User: How does an antibody grip a site made mostly of loops, where acids and bases sit among exposed backbone and a few hydrophobic side chains? The target is a TrmH family tRNA/rRNA methyltransferase from Candidatus Ornithobacterium hominis.

Target sequence: MIRFSQIYTKIEEMLHQLNHEEIRIKEKEFEIILVLCNIEKTQNVGMILRSAVISGVAEVYTMGESNYPTHKLKKISRNAENFLSLKKNSIESLEENFPREKFTWAALEYTDESSAIENFKALKNILLFVGNEKRGIPEEILNKTDVHLHLEMYGNISSYNVAVATSIALYQLRL

Starting antibody Fv: VH: QVQLKQSGPGLVQPGGSLSITCTVSGFSHDHFNVHWVRQSPGKGLEWLGVIYHNGNTDYNTPFTSRLSINKDNSKSQVFFKMNSLQSNDTAIYYCARNRSGSHRYLTYWGQGTLVTVSA VL: DIQMTQSPVILSVSPGERVSFSCRASQSVSDDLHWYQQRTNGSPRLLIKYATELHSGIPSRFSGSGSGTDFTLSINSVESEDIADYYCQQTDELPSTFGAGTKLELK

Reply: Polar groups give up water on binding, so they need well-placed partners in return. All structures and binding effects here are computed estimates, untested by experiment. Numbering is sequential along each chain. Antibody residues are marked heavy or light, and the rest are the target's. Each design modifies the incumbent, the best so far.

User: Does heavy R99K with light D31N leave affinity intact?

Reply: No, predicted affinity drops sharply. In CDR-H3, heavy Arg99 forms salt bridges with Glu113 and Glu139 and hydrogen-bonds to Asn143 and the Asp112 backbone. Light Asp31 pairs with Arg135. Lysine probably cannot span as many partners as a guanidinium, and asparagine lacks the charge, but no reliable pose emerges to separate these effects.

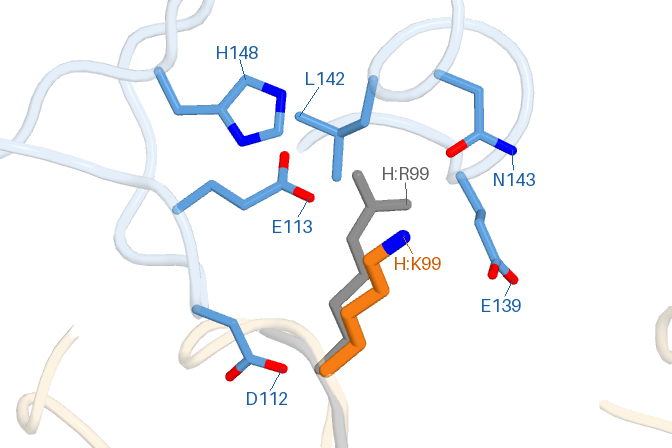
Heavy R99K near Asp112, Glu113, Glu139 and Asn143, with the old side chain gray, the new one orange and target residues blue. Dashes in these pictures mark polar contacts in a single prediction; a bond that most other predictions lack is treated as absent in the text.

User: Is the interaction likely to be reinforced by heavy S28N/S100Y?

Reply: Yes, likely reinforced, and this becomes the incumbent. Heavy position 28 in CDR-H1, previously without a steady partner, now hydrogen-bonds to the Asp112 and Glu113 backbone. Heavy Tyr100 trades serine's bonds to Glu109 and Tyr110 for packing against Thr111 and Leu142. Either mutation could supply the gain.

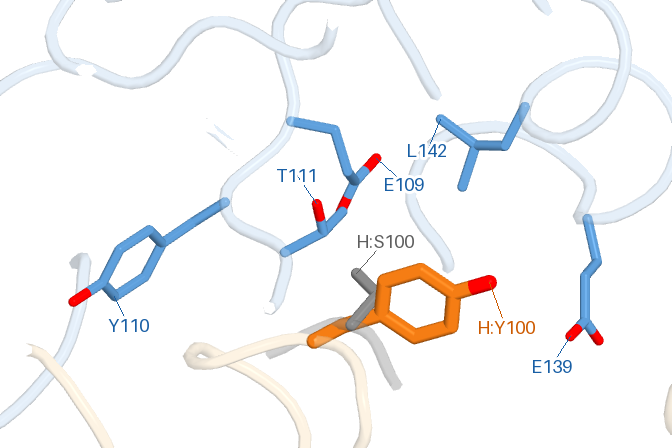
Heavy S100Y beside Glu109, Tyr110, Thr111 and Leu142.

User: Is heavy N28K with light D32E/D92K better, worse or the same for binding?

Reply: Far worse, by prediction. The mutations disturb heavy Asn28 on the Asp112–Glu113 backbone and light Asp32, which pairs with Lys134; light Asp92 has no steady partner. With no dependable pose, the cause stays unclear.

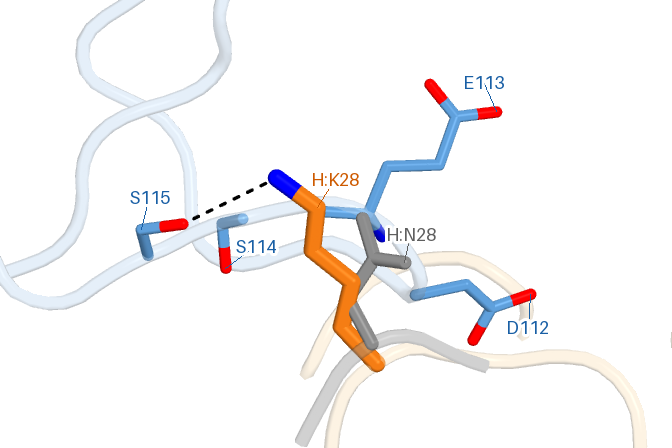
Heavy N28K beside Asp112, Glu113, Ser114 and Ser115.

User: With heavy H53R/N56R and light S56L, would the complex be more or less stable?

Reply: About equally stable in the model, so the incumbent stays. In CDR-H2, heavy Arg53 leaves Met153 and Gly155 for Tyr110 and a salt bridge with Glu152, while heavy Arg56 loses a hydrogen bond to Asn156. Light Leu56 replaces a hydrogen bond to Glu139 with packing, and heavy Arg97 loses its bridge to Asp112. Gains and losses seem to cancel.

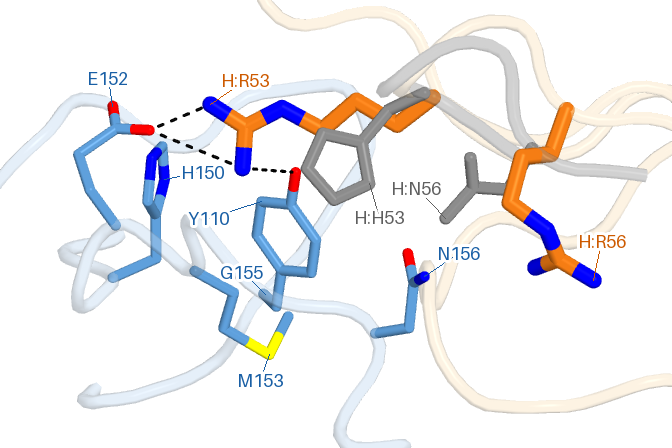
Heavy H53R/N56R near Tyr110, Glu152, Met153 and Asn156.

User: Does heavy N56L/Y108F with light T52S make a weaker binder?

Reply: Yes, much weaker as predicted, with no trustworthy pose. Leucine cannot make heavy Asn56's hydrogen bond to Asn156, while heavy Tyr108 and light Thr52 only graze Asp112 and Arg135. Since the previous design tolerates losing that bond, these contacts hardly explain the drop.

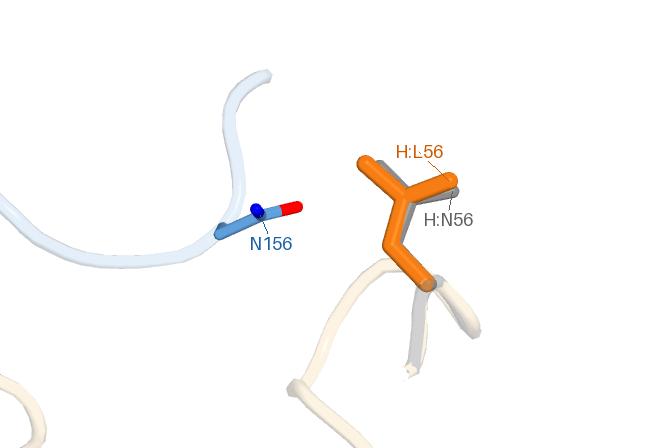
Heavy N56L near Asn156, overlaid on the incumbent's pose.

User: Does affinity survive heavy Y100S/G101L/H103F with light T52S?

Reply: Predicted affinity actually increases, and all four carry forward. Heavy Ser100 regains its bonds to Glu109 and Tyr110. Heavy Leu101 keeps glycine's backbone bond to Tyr110 and adds packing against it. Heavy position 103 shifts from Arg135 to Glu139 and Leu142, while light Ser52 has no steady contact. Plausibly, CDR-H3 now covers hydrophobic surface while also satisfying Glu109.

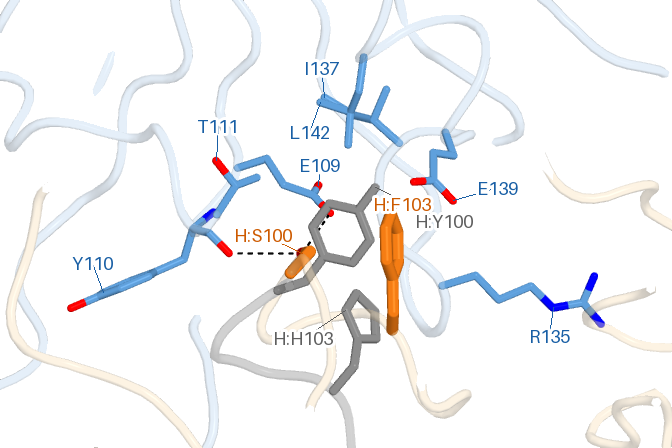
Heavy Y100S/H103F among Glu109, Tyr110, Arg135, Glu139 and Leu142.

User: Is heavy N54H/N98Y likely to strengthen the interaction?

Reply: No, likely undermined. Heavy His54 packs against Asn156 more than asparagine does, but heavy Tyr98 still only brushes Asp112. Meanwhile, heavy Phe103 and Tyr105 both lose contact with Glu139, suggesting that the added bulk unsettles CDR-H3.

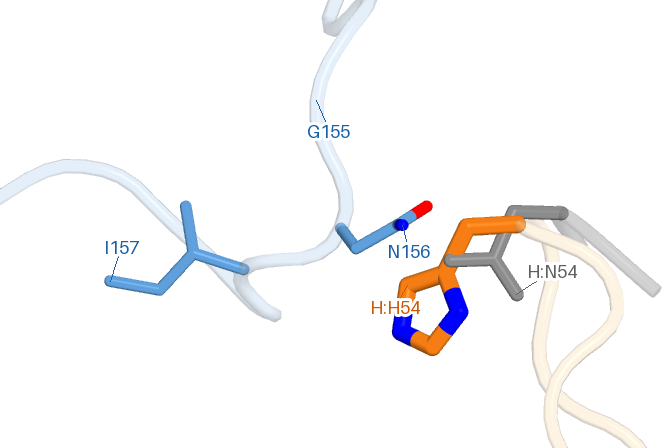
Heavy N54H beside Gly155, Asn156 and Ile157.

User: How does heavy N56M/L101D with light Y50T compare with the incumbent?

Reply: Its predicted binding is far worse. Heavy Asp101 keeps the Tyr110 contacts, but putting a carboxylate against that ring probably costs desolvation. Light Thr50 largely loses tyrosine's packing against Arg135. Heavy Met56 gains packing on Asn156, apparently too little to compensate.

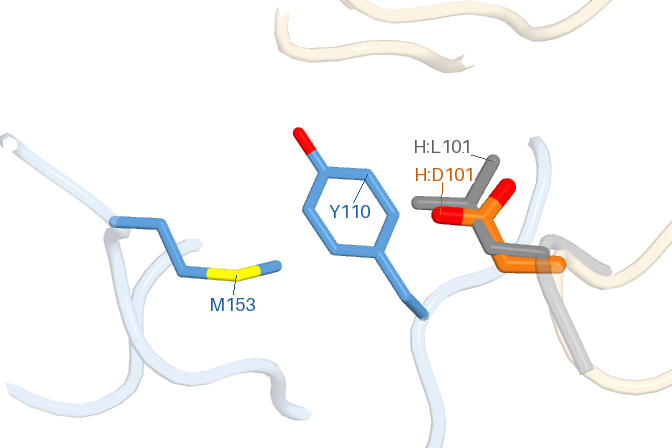
Heavy L101D near Tyr110 and Met153.

User: Would heavy R99G/S100G make the complex more or less stable?

Reply: Far less stable, the model predicts, and it finds no convincing pose. Glycines remove the side chains that bind Glu109, Glu113, Glu139 and Asn143, and probably loosen the loop too.

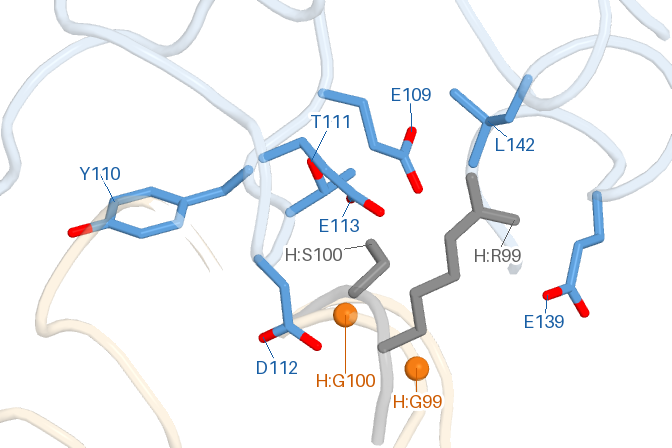
Heavy R99G/S100G near Glu109, Glu113 and Glu139, overlaid on the incumbent's pose.

User: Does heavy Y108T with light D32E weaken binding?

Reply: Yes, it is predicted to be weaker. The longer light Glu32 reaches Arg135, but heavy Thr108 loses tyrosine's slight contact with Asp112, and heavy Asn28 lets go of Glu113. A new salt bridge does not guarantee a net gain.

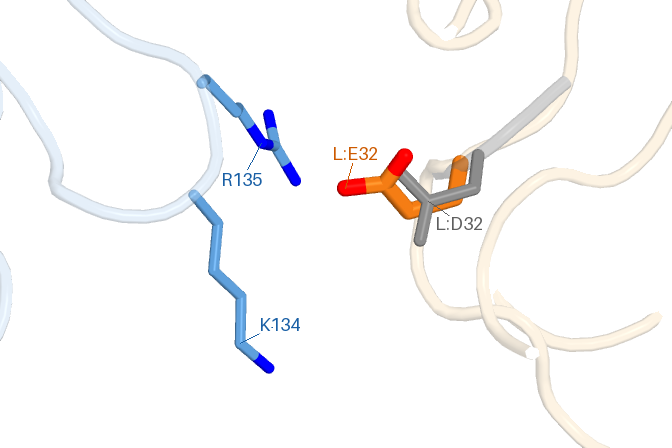
Light D32E near Lys134 and Arg135.

User: Does heavy S100T with light H55R preserve affinity?

Reply: No, computed affinity falls steeply, and the pose is uncertain. Threonine's methyl may disturb the way heavy Ser100 bonds to Glu109 and Tyr110. However, light Arg55 also adds bulk and charge where histidine only skims Glu139, so either could be responsible.

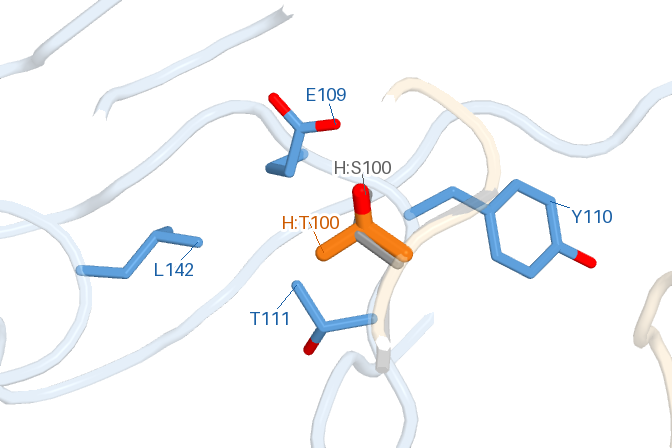
Heavy S100T among Glu109, Tyr110, Thr111 and Leu142.

User: Is heavy F27E/R97Q/S100T likely to reinforce the interaction?

Reply: No, likely undermined severely. Heavy Glu27 replaces a ring packed against Asp112 with a like charge, and heavy Gln97 loses the salt bridge to that acid. Heavy Thr100 packs against Glu109 and Thr111 without serine's hydrogen bonds. Heavy Asn28 also slips off Asp112 and Glu113.

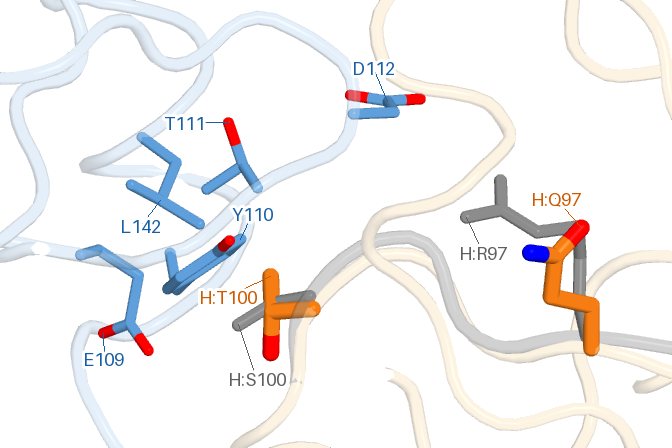
Heavy S100T/R97Q near Glu109, Thr111 and Asp112.

User: Is heavy R99N/L101M better, worse or the same?

Reply: Far worse in the prediction, with no settled pose. Methionine could plausibly cover Tyr110 as leucine does, so suspicion falls on heavy Asn99, which is neutral and probably too short to bridge Glu113 and Glu139.

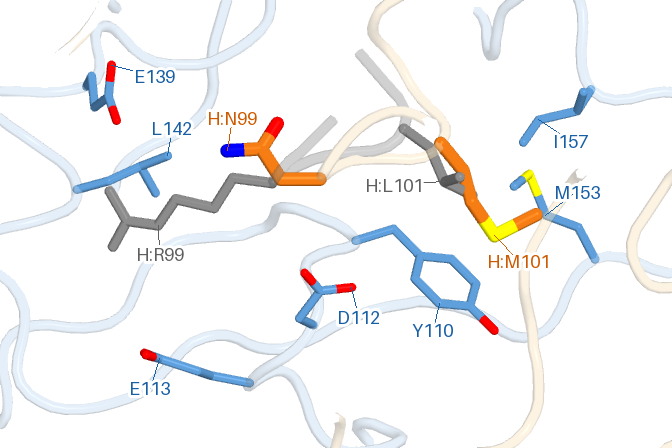
Heavy R99N/L101M near Tyr110, Glu113, Glu139 and Met153.

User: Would the complex be more or less stable with heavy N28K/H29N?

Reply: More stable as modelled, making this the incumbent. Heavy Lys28 keeps the Asp112 backbone bond and reaches Ser115. Heavy Asn29 gives up some of histidine's packing but keeps its Thr111 bond and adds bonds to Ser114 and the Asp112 backbone. A small amide seems to suit this polar loop. Heavy N28K also appears in an earlier unfavorable design, so its neighbors may matter.

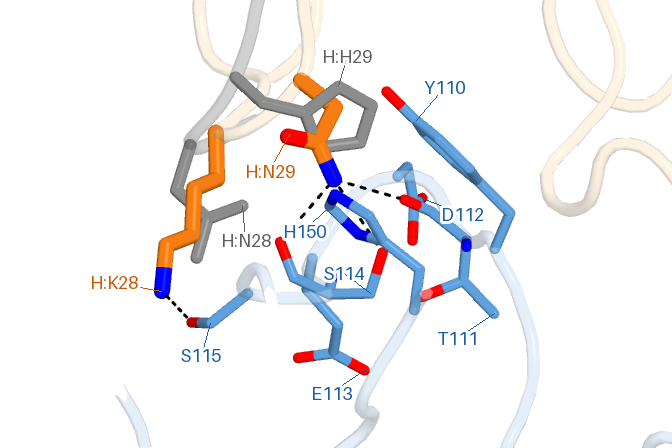
Heavy H29N/N28K along Thr111, Asp112, Ser114 and Ser115.

User: Does heavy N56E/S100N/F103S with light S30T give a weaker binder?

Reply: Yes, a much weaker one is expected. Heavy Ser103 abandons the packing against Glu139 and Leu142, and heavy Asn100 keeps a bond to Glu109 but loses Tyr110. Heavy Glu56 remains marginal near Asn156. Light Thr30 gains a bond to Lys134, apparently a poor exchange for the CDR-H3 contacts.

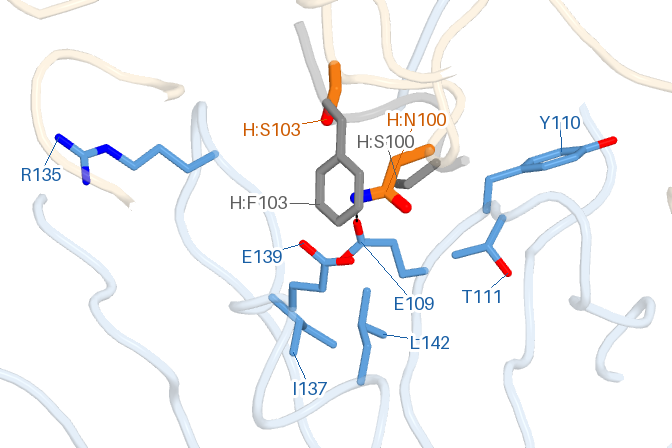
Heavy S100N/F103S near Glu109, Tyr110, Glu139 and Leu142.

User: Does heavy H31K/F103Y with light D32E leave affinity intact?

Reply: Predicted affinity actually rises, so all three are kept. Heavy Lys31, replacing a histidine with no steady partner, lies against Tyr110 and pairs with Glu152. Heavy Tyr103 preserves the ring's packing and adds a hydrogen bond to the Ile137 backbone. Light position 32 bridges Arg135 both before and after, so the heavy mutations are the likelier contributors.

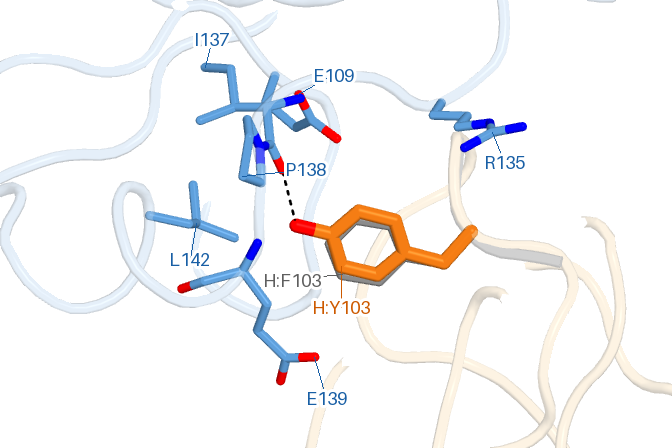
Heavy F103Y beside Ile137, Glu139 and Leu142.

User: Is the interaction likely to be reinforced by heavy R97K with light D92K?

Reply: Yes, likely reinforced, and both are retained. Heavy Lys97 keeps the Asp112 salt bridge, and light position 92 still has no steady contact. Elsewhere, heavy Lys31 gains Met153, while heavy Lys28 and Asn29 lose backbone bonds to Asp112. The contacts offer no clear explanation, though extra positive charge may suit this acidic site.

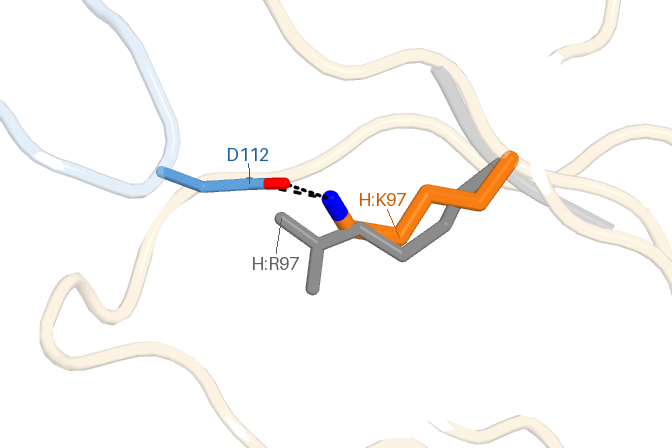
Heavy R97K beside Asp112.

User: Which design comes out best overall?

Reply: This last one, with a confidently modelled interface and far better predicted binding than the start. It carries heavy S28K/H29N/H31K/R97K/G101L/H103Y and light D32E/T52S/D92K.

Final sequences: VH: QVQLKQSGPGLVQPGGSLSITCTVSGFKNDKFNVHWVRQSPGKGLEWLGVIYHNGNTDYNTPFTSRLSINKDNSKSQVFFKMNSLQSNDTAIYYCAKNRSLSYRYLTYWGQGTLVTVSA VL: DIQMTQSPVILSVSPGERVSFSCRASQSVSDELHWYQQRTNGSPRLLIKYASELHSGIPSRFSGSGSGTDFTLSINSVESEDIADYYCQQTKELPSTFGAGTKLELK

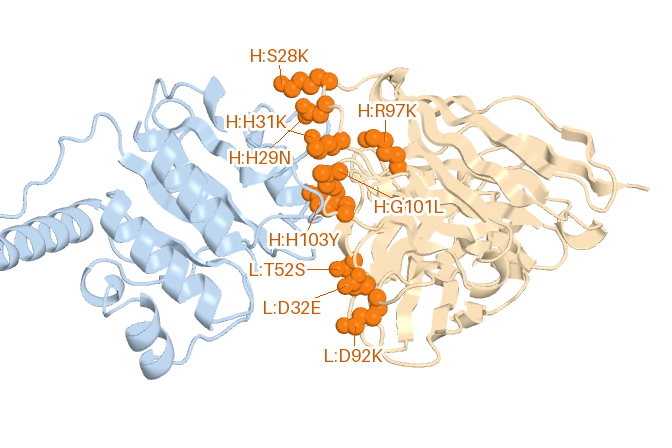
The final complex, with the target pale blue, the antibody pale orange and side chains that differ from the start as orange spheres.

User: What does this target want from a binder?

Reply: The predictions favor positive charges facing its acids: heavy Arg99 between Glu113 and Glu139, lysine or arginine at heavy 97 for Asp112, and heavy Lys31 for Glu152. They favor hydrogen bonding from heavy Lys28 and Asn29 along Thr111 to Ser115, and from heavy Ser100 to Glu109, although tyrosine can serve there by packing instead. Hydrophobic contact comes from heavy Leu101 on Tyr110 and an aromatic ring at heavy 103 over Leu142. Light Asp31 and Tyr50 hold Arg135.

Because every design combines mutations, the warnings are inferences. The predictions disfavor replacing heavy Arg99, even with lysine, placing acids at heavy 27 or 101, using threonine, asparagine or glycine at heavy 100, and stripping the ring from heavy 103 or light 50.